A tyrosine on a strand, followed directly by two arginines, marks this site on a bacterial DUF4402 domain-containing protein. Nearby, a helical phenylalanine and a loop leucine offer more hydrophobic surface.

Target sequence: MLSFFAVVLSGLLWWAGTPARAAFAPTVALIPVSGIVTGQPESVKFSGQAQVSSELVLDTSKFNLPPAVILTFDLSGVSGTGSSSGAKYVAGGNGTNVYRRLVSADTVEITFPFTRGTTMSVSSAGLSSVRSGVVTFALSFDTNTGAITSGTANIAGPAFPY

Starting minibinder, 82 residues: DEEEKKKRIEFLEELEEKLYEGYKEFSEIRKEVMKFLKKYFSKNPEEDREVKKYEDEFFSIEMKFYMIYKKLEDEIEFIENQ

Here is the predicted structure of the unmutated complex.
């Protein structure tokens, strides 16, 4: 199984071109985000807007799959403030893709890294400065077009609280 | 030329067939794994939520099979219209 995926993906990526295709244009929503990730060295309060795009995938019934969307999440508009220090924290993980069944309402969890943005670069601070949070998106969709019609988002610590 | 064009299309069609065979095998494995998880590991709402995450991951993988298939179809169509 694993070797099949590696061989197929490598070969197809090498041959992938950018041919002209007829498709729905992706739609984009700005979803306000807020929440607190507790933990060491301090709690971090996040706020801002996440950019979420939705692209309808056509003709999935050829594989007996339900209608689907490709969701892309960009957290570059989300930042945090340390509860003790007042320091700025920045969220990473921009451009995360997920495939979801197209339904009128869906809840999607995205784990994202974050680091203190005012002291050290990730390259110099390494793993000790990178923490994780989870954004939970509650999204509503137009089931004919795949467009996001509304949404909310909350940030919290990972399910494994430590 | 037209002979090279035909060979490229035949190669892509063969890849499509192999990809679909792999998808079918994966789909059967998914069905068995999900049946097992739902039977033995779905005893409360928290476990139901975790089992649902596995089902969503299987769906994402199946969609990747389909998306690669679509890329092959698009490439064949592009070549045919050359």
């Amino acid at each position: 199984m694993l070797s099949f995926f590696a061989v197929v993906l490598s070969g197809l990526l090498w041959w992938a071109g950018t041919p002209a295709r007829a498709a729905f244009a992706p739609t984009v929503a700005l979803i306000p985000v807020s929440g607190i990730v507790t933990g060491q060295p301090e709690s971090v309060k996040f706020s801002g807007q996440a950019q979420v795009s939705s692209e309808l995938v056509l003709d999935t019934s050829k594989f007996n799959l339900p209608p689907a969307v490709i969701l892309t999440f960009d957290l570059s508009g989300v930042s945090g403030t340390g509860s003790s220090s007042g320091a700025k924290y920045v969220a990473g993980g921009n451009g995360t893709n997920v495939y979801r069944r197209l339904v009128s309402a869906d809840t999607v969890e995205i784990t994202f890294p974050f680091t203190r943005g005012t002291t050290m670069s990730v390259s110099s601070a390494g793993l000790s400065s990178v923490r994780s949070g989870v954004v939970t998106f509650a999204l509503s969709f137009d089931t004919n077009t795949g467009a996001i019609t509304s949404g909310t988002a909350n940030i919290a610590g990972p399910a494994f609280p430590y | 030329d037209e002979e090279e064009k035909k060979k490229r299309i035949e190669f892509l069609e063969e890849l499509e067939e192999k990809l679909y065979e792999g998808y079918k095998e994966f789909s059967e494995i998914r069905k068995e794994v999900m049946k097992f998880l739902k039977k033995y590991f779905s005893k409360n709402p928290e476990e139901d939520r975790e089992v649902k995450k596995y089902e969503d991951e299987f769906f994402s993988i199946e969609m990747k099979f389909y998306m690669i298939y679509k890329k092959l179809e698009d490439e064949i169509e592009f070549i045919e219209n050359q």

All structures and binding outcomes here are computed, not measured.

The binder initially meets the target mainly through helix 2. Its F59, M63, K64 and M67 gather around that tyrosine, target Y99, while its D56 pairs with target R100 and R101. Binder Y66 and Y69, with Y20 and Y23 from helix 1, surround target F63. Each round alters the working design, meaning the best design so far.

## Round 1: S60N

Versus the starting design, S60N is predicted to bind better. The binder's serine, on helix 2, only grazes target Y99. Asparagine rests against that residue and hydrogen-bonds to its backbone, while the pose shifts and binder E62 eases away from target L65. The longer side chain probably helps by bringing an amide within reach of the strand backbone. S60N is carried forward.

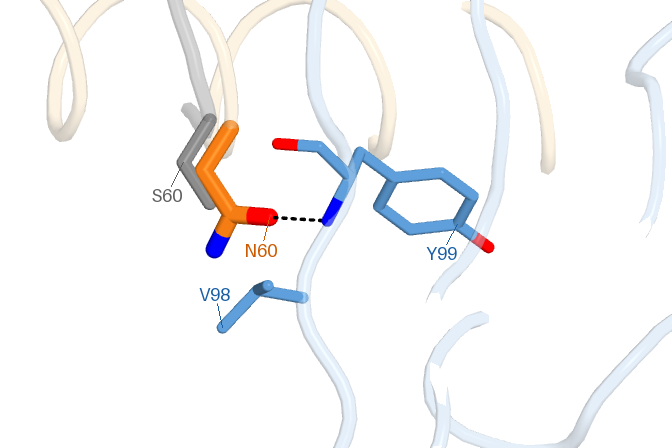
S60N beside target V98 and Y99, with the old side chain gray, the new one orange and target residues blue. Each close-up shows one of several predicted models, with close polar atoms joined by dashes; a bond that most other predictions lack is treated as absent in the text.

## Round 2: D56S/M63W

Under D56S/M63W, predicted binding is far worse. Binder position 56 trades its salt bridge with target R100 for a hydrogen bond. Further along helix 2, tryptophan loses methionine's contact with target T60 and reaches L58, D59, L65 and the P66 backbone as the pose shifts. A broader footprint need not be a better fit. Lost charge, added bulk or both may be responsible, and neither substitution is kept.

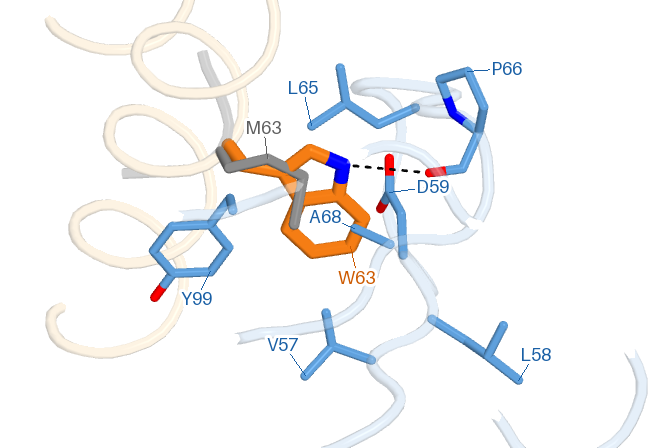
M63W among target V57, L58, D59, L65, P66, A68 and Y99.

## Round 3: F59V/N60L

According to the prediction, F59V/N60L makes the binder far worse at holding the target. Binder F59 spans target L65, P66, A68, Y99, R100 and R101, whereas valine reaches only P66. Leucine's side chain cannot make asparagine's hydrogen bond to the target backbone, and the binder changes position. An underfilled surface and a missing polar anchor are both plausible causes. The pair is dropped.

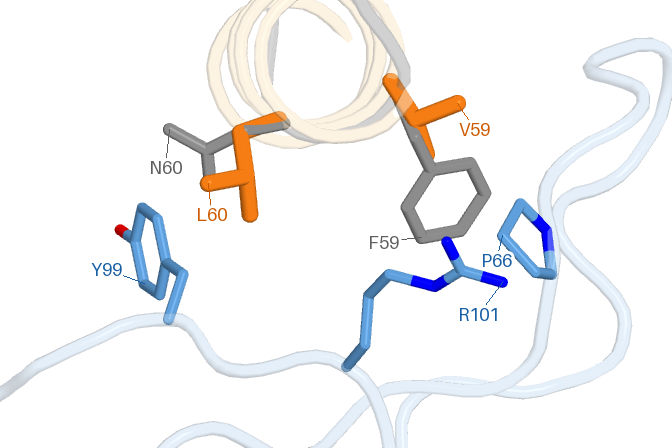
F59V/N60L near target P66, Y99 and R101, with the old binder laid onto the new pose.

## Round 4: E62K/Y66R

For E62K/Y66R against the working design, the computed result is far worse. The binder's new lysine lies against target L65. Its arginine forms a salt bridge with target D59 but gives up tyrosine's contacts with V57 and T60. A flexible, charged group may be poorly suited to this largely hydrophobic patch, though this round cannot separate the two changes. Both are discarded.

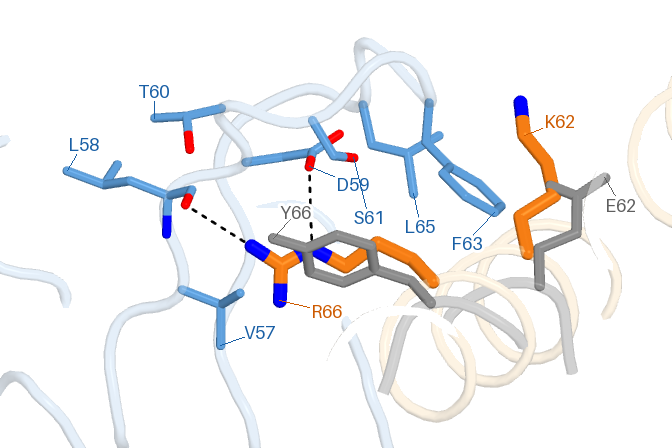
E62K/Y66R with target V57, L58, D59, T60, F63 and L65.

## Round 5: N60I/K64V

Looking at N60I/K64V, the predicted binding verdict is unfavorable. Isoleucine touches target V98 and Y99 but lacks the backbone hydrogen bond, and valine scarcely reaches Y99, where lysine rested. Both new residues are also beta-branched, which generally suits a helix poorly. Any of these effects could contribute, and the working design stands.

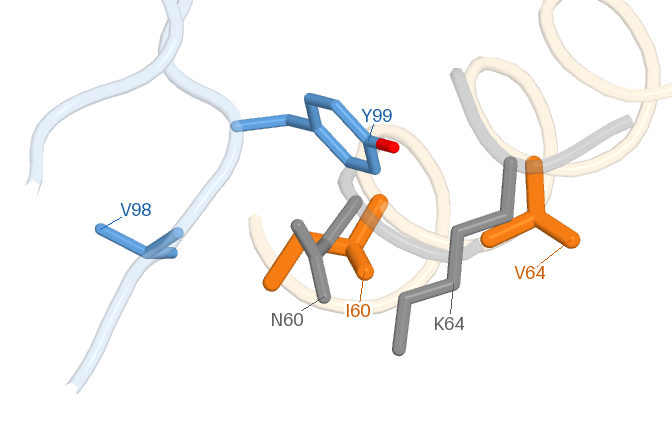
N60I/K64V beside target V98 and Y99.

## Round 6: Y23F/K70R

Versus the working design, Y23F/K70R is predicted to bind better. On helix 1, phenylalanine gives up tyrosine's hydrogen bond to the target F63 backbone but now nestles against both F63 and L65. On helix 2, arginine hydrogen-bonds to the backbone of target L58, which lysine only brushed. The gain could come from hydrophobic contact, arginine's longer reach or both. The pair joins S60N in the working design.

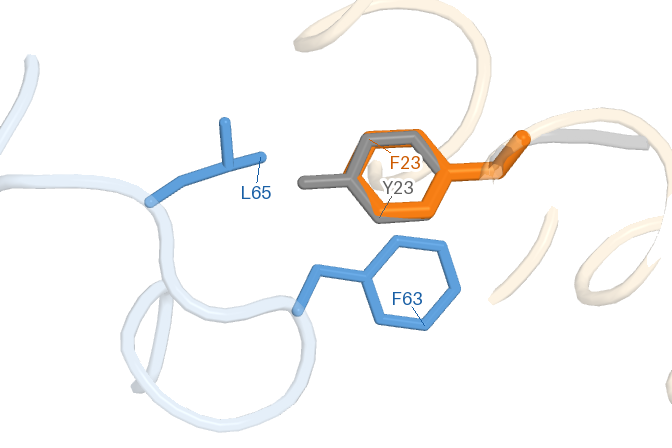
Y23F beside target F63 and L65, with the old binder laid onto the new pose.

## Round 7: E55D

Under E55D, predicted binding is essentially unaffected. On helix 2, aspartate forms a salt bridge with target R101, which glutamate hardly met. Bridges also appear from binder K52 to target D106, and from binder D74 and E77 to target R21. Such pairs may gain little because their charges already interact well with water. E55D is not kept.

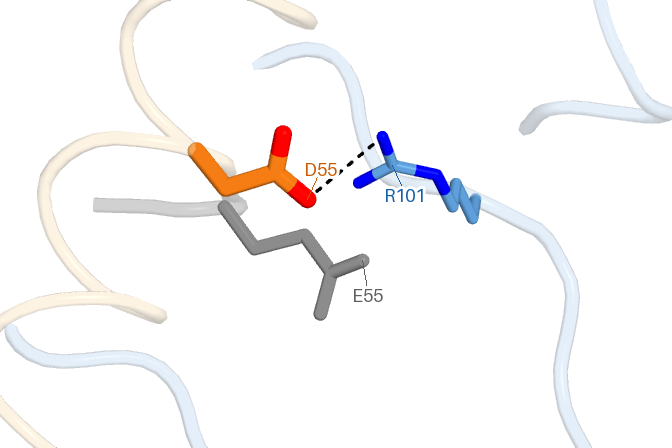
E55D beside target R101.

## Round 8: E55D/K64Q

According to the prediction, E55D/K64Q leaves the binder no better or worse at holding the target. The bridge to target R101 returns, although binder R30 now brings a like charge near it. Glutamine lies against target Y99 as lysine did, suggesting that this contact needs no positive charge. The working design is unchanged.

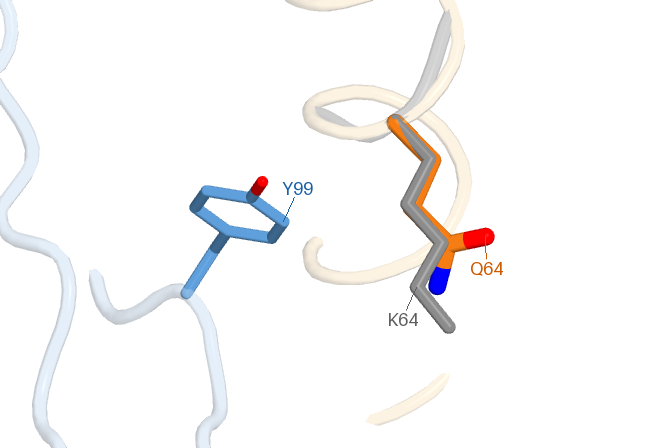
K64Q beside target Y99, with the old binder laid onto the new pose.

## Round 9: E55D/E77Q

For E55D/E77Q against the working design, computed binding is about equivalent. Aspartate again pairs with target R101, with binder R30 close by. Binder position 77, late in helix 2, has no lasting target contact as either glutamate or glutamine, which may be why removing its charge is tolerated. Neither substitution is retained.

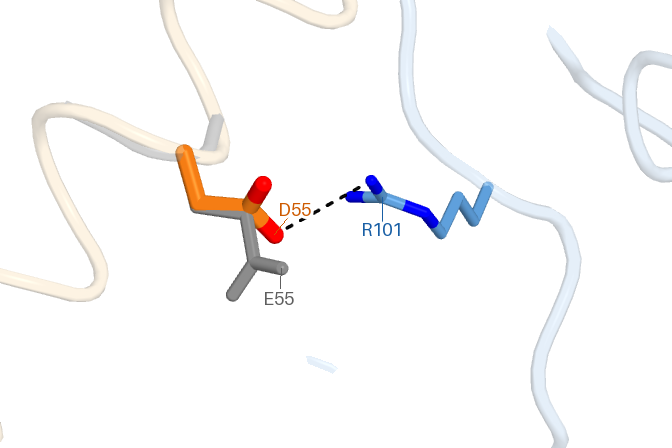
E55D near target R101, with the old binder laid onto the new pose.

## Round 10: E62M/E75M

Looking at E62M/E75M, the predicted verdict is neutral. Methionine at binder position 62 leans on target L65, as glutamate does in the working design, and binder position 75 stays out of contact. Glutamate's nonpolar stem may already supply what this leucine can use. The pair is set aside.

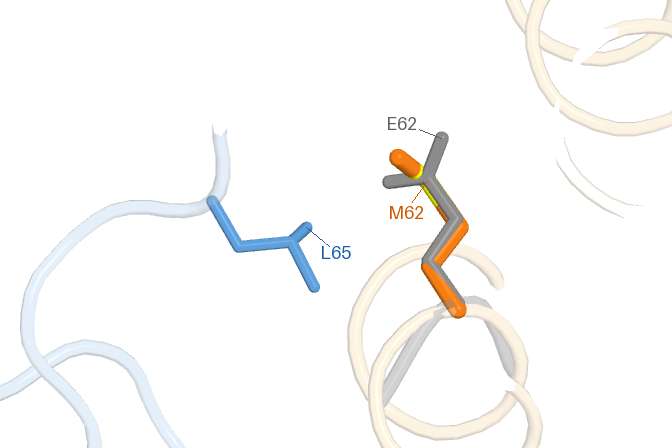
E62M beside target L65.

## Round 11: F23I/K52Q

Versus the working design, F23I/K52Q is expected to bind worse. Isoleucine keeps contact with target F63 but loses L65. Glutamine removes a like charge near target R100, which ought to be harmless, so the lost ring is the likelier cause, though it is not isolated. Binder N60 also slips from target Y99 toward V98, and binder E62 leaves target L65. Both substitutions are dropped.

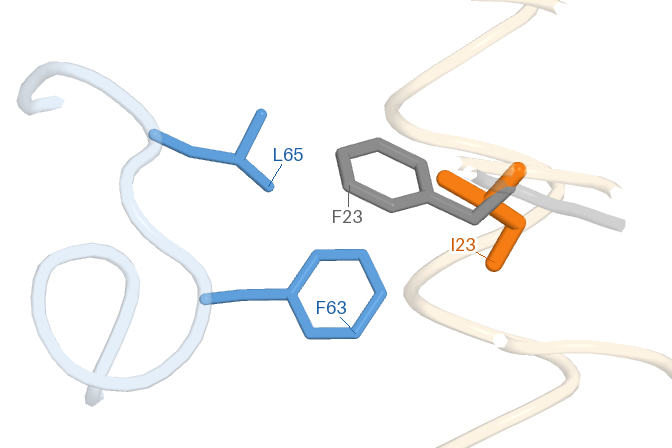
F23I beside target F63 and L65.

## Round 12: R8Q/Y66L

Under R8Q/Y66L, modelled binding is about the same. Binder position 8, on helix 1, is off the interface before and after. Leucine retains target T60, F63 and L65 but loses tyrosine's contacts with V57 and D59, along with its hydrogen bonds to the L58 and D59 backbone. A new salt bridge from binder E73 to target K62 may compensate. The working design stands.

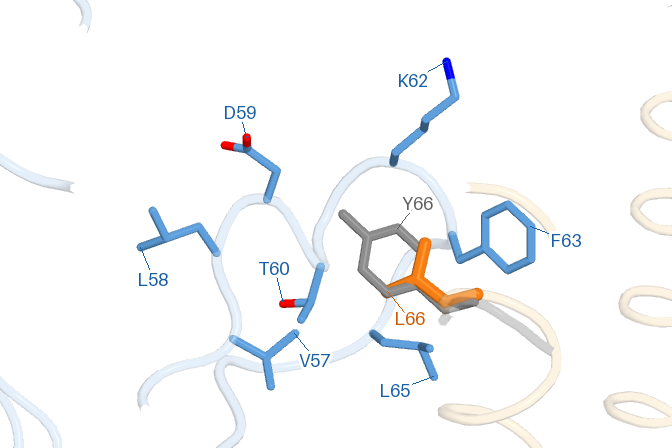
Y66L among target V57, L58, D59, T60, K62, F63 and L65.

## Round 13: E62R/E75R

According to the prediction, E62R/E75R makes little difference to the binder's hold. Arginine at binder position 62 still meets target L65, position 75 remains free, and binder E55 gains a bridge to target R101. Tolerance of this charge reversal points toward Y66R as the larger problem in round 4, although the working design has changed since then. Neither arginine is kept.

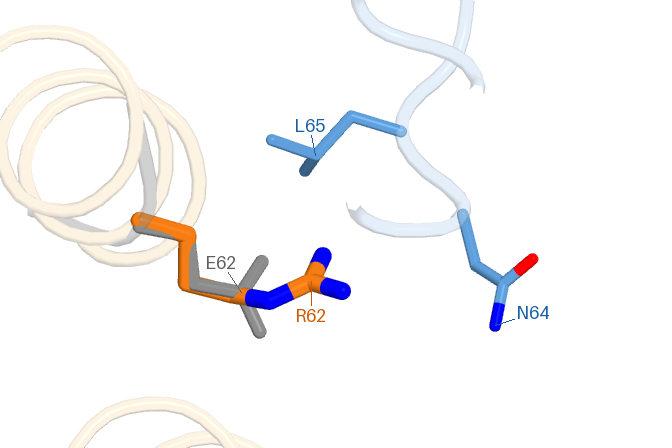
E62R near target N64 and L65, with the old binder laid onto the new pose.

## Round 14: Y66L

For Y66L alone against the working design, the predicted result is roughly equivalent. Leucine again covers target T60, F63 and L65 without tyrosine's hydrogen bonds, and binder E73 again pairs with target K62. This suggests that R8Q was not masking a penalty in round 12, and that hydrophobic cover can suffice here. Tyrosine stays in the working design.

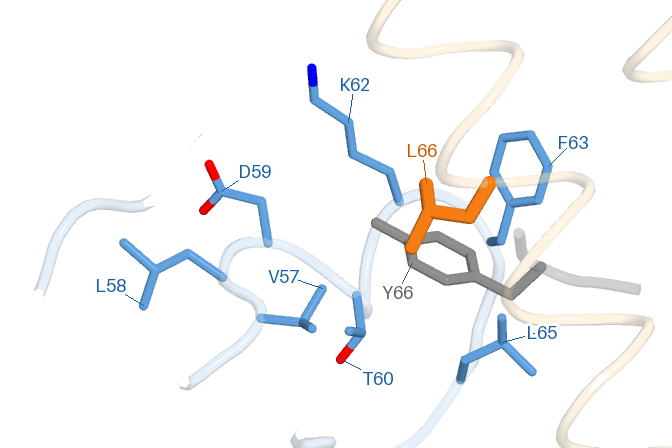
Y66L with target V57 through T60, K62, F63 and L65.

## Round 15: N60Y/M67Y

Looking at N60Y/M67Y, the computed verdict is strongly unfavorable. Binder Y60 touches target Y99 without asparagine's backbone hydrogen bond, and binder Y67 only skims Y99, where methionine sat against it. The salt bridge from binder K53 to target E109 also disappears. Large, rigid rings may fit this face of helix 2 poorly, but their separate effects are unknown. The pair is discarded.

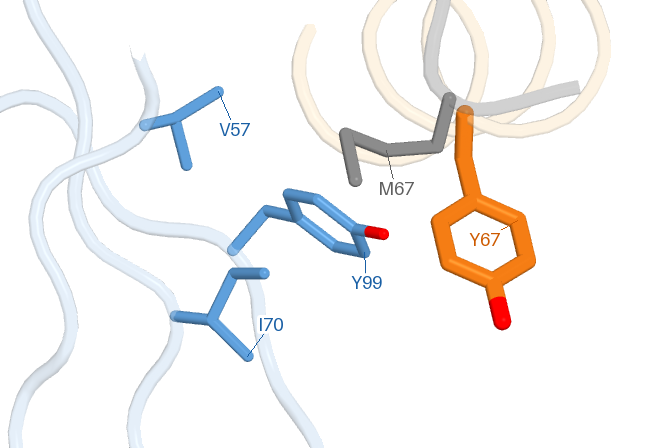
M67Y near target V57, I70 and Y99.

## Round 16: K64Q

Versus the working design, K64Q is predicted to bind about equally well. Glutamine preserves the contact with target Y99, while binder Y66 loses touch with target L65, as in round 8. Lysine and glutamine both offer methylene groups to lay against a ring, which may explain their equivalence. Lysine is retained.

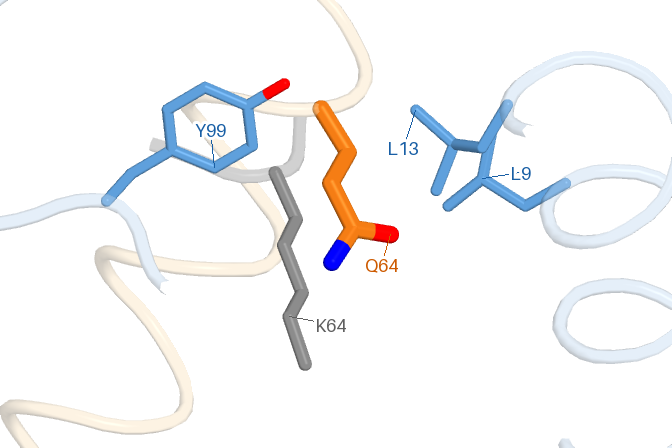
K64Q with target L9, L13 and Y99.

## Round 17: E62M

Under E62M alone, predicted binding is largely unaffected. Methionine takes over glutamate's contact with target L65, with no other contact changing. Acidic, basic and nonpolar residues have now fared alike here, suggesting that the side-chain tip matters little. E62M is not adopted.

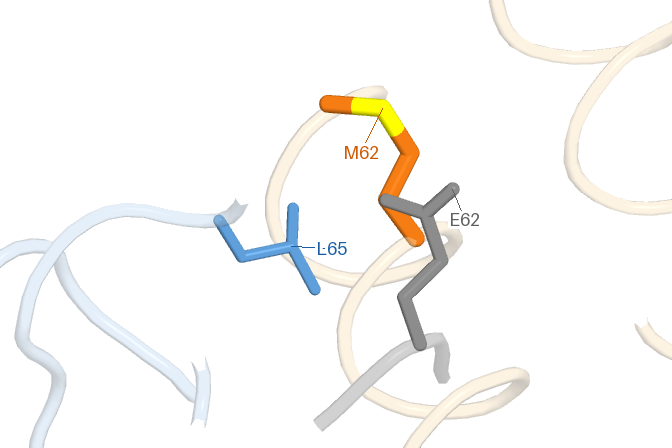
E62M next to target L65.

## What the target favors

The best design overall is S60N/Y23F/K70R, from round 6. It is predicted to bind better than the start, with a confidently modelled interface.

Final sequence: DEEEKKKRIEFLEELEEKLYEGFKEFSEIRKEVMKFLKKYFSKNPEEDREVKKYEDEFFNIEMKFYMIYRKLEDEIEFIENQ

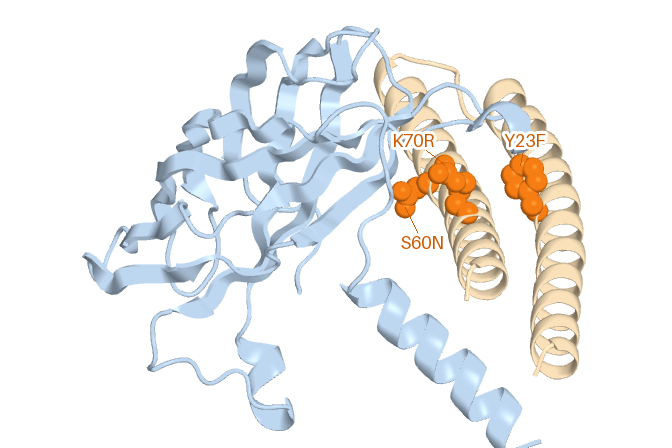
The final complex, with the target pale blue, the binder pale orange and side chains that differ from the start as orange spheres.

Around target Y99, the predictions favor a binder helix with aromatic F59, flexible M63 and M67, and an asparagine at 60 that hydrogen-bonds to the strand backbone. Acidic binder D56 complements target R100 and R101, and basic binder K53 complements target E109. Around target F63 and L65, they favor tyrosine or leucine at binder position 66, and phenylalanine at 23 together with an arginine at 70 that reaches the target L58 backbone.

Binder position 62 accepts varied long side chains, and 64 accepts lysine or glutamine. Extra peripheral salt bridges bring no predicted gain. The predictions disfavor combinations that remove the binder's rings at 23 or 59, replace the amide at 60, neutralize 56, put bulky aromatics at 63 or 67, or place arginine at 66. Each of these warnings comes from paired substitutions, so the share belonging to any single position remains an inference.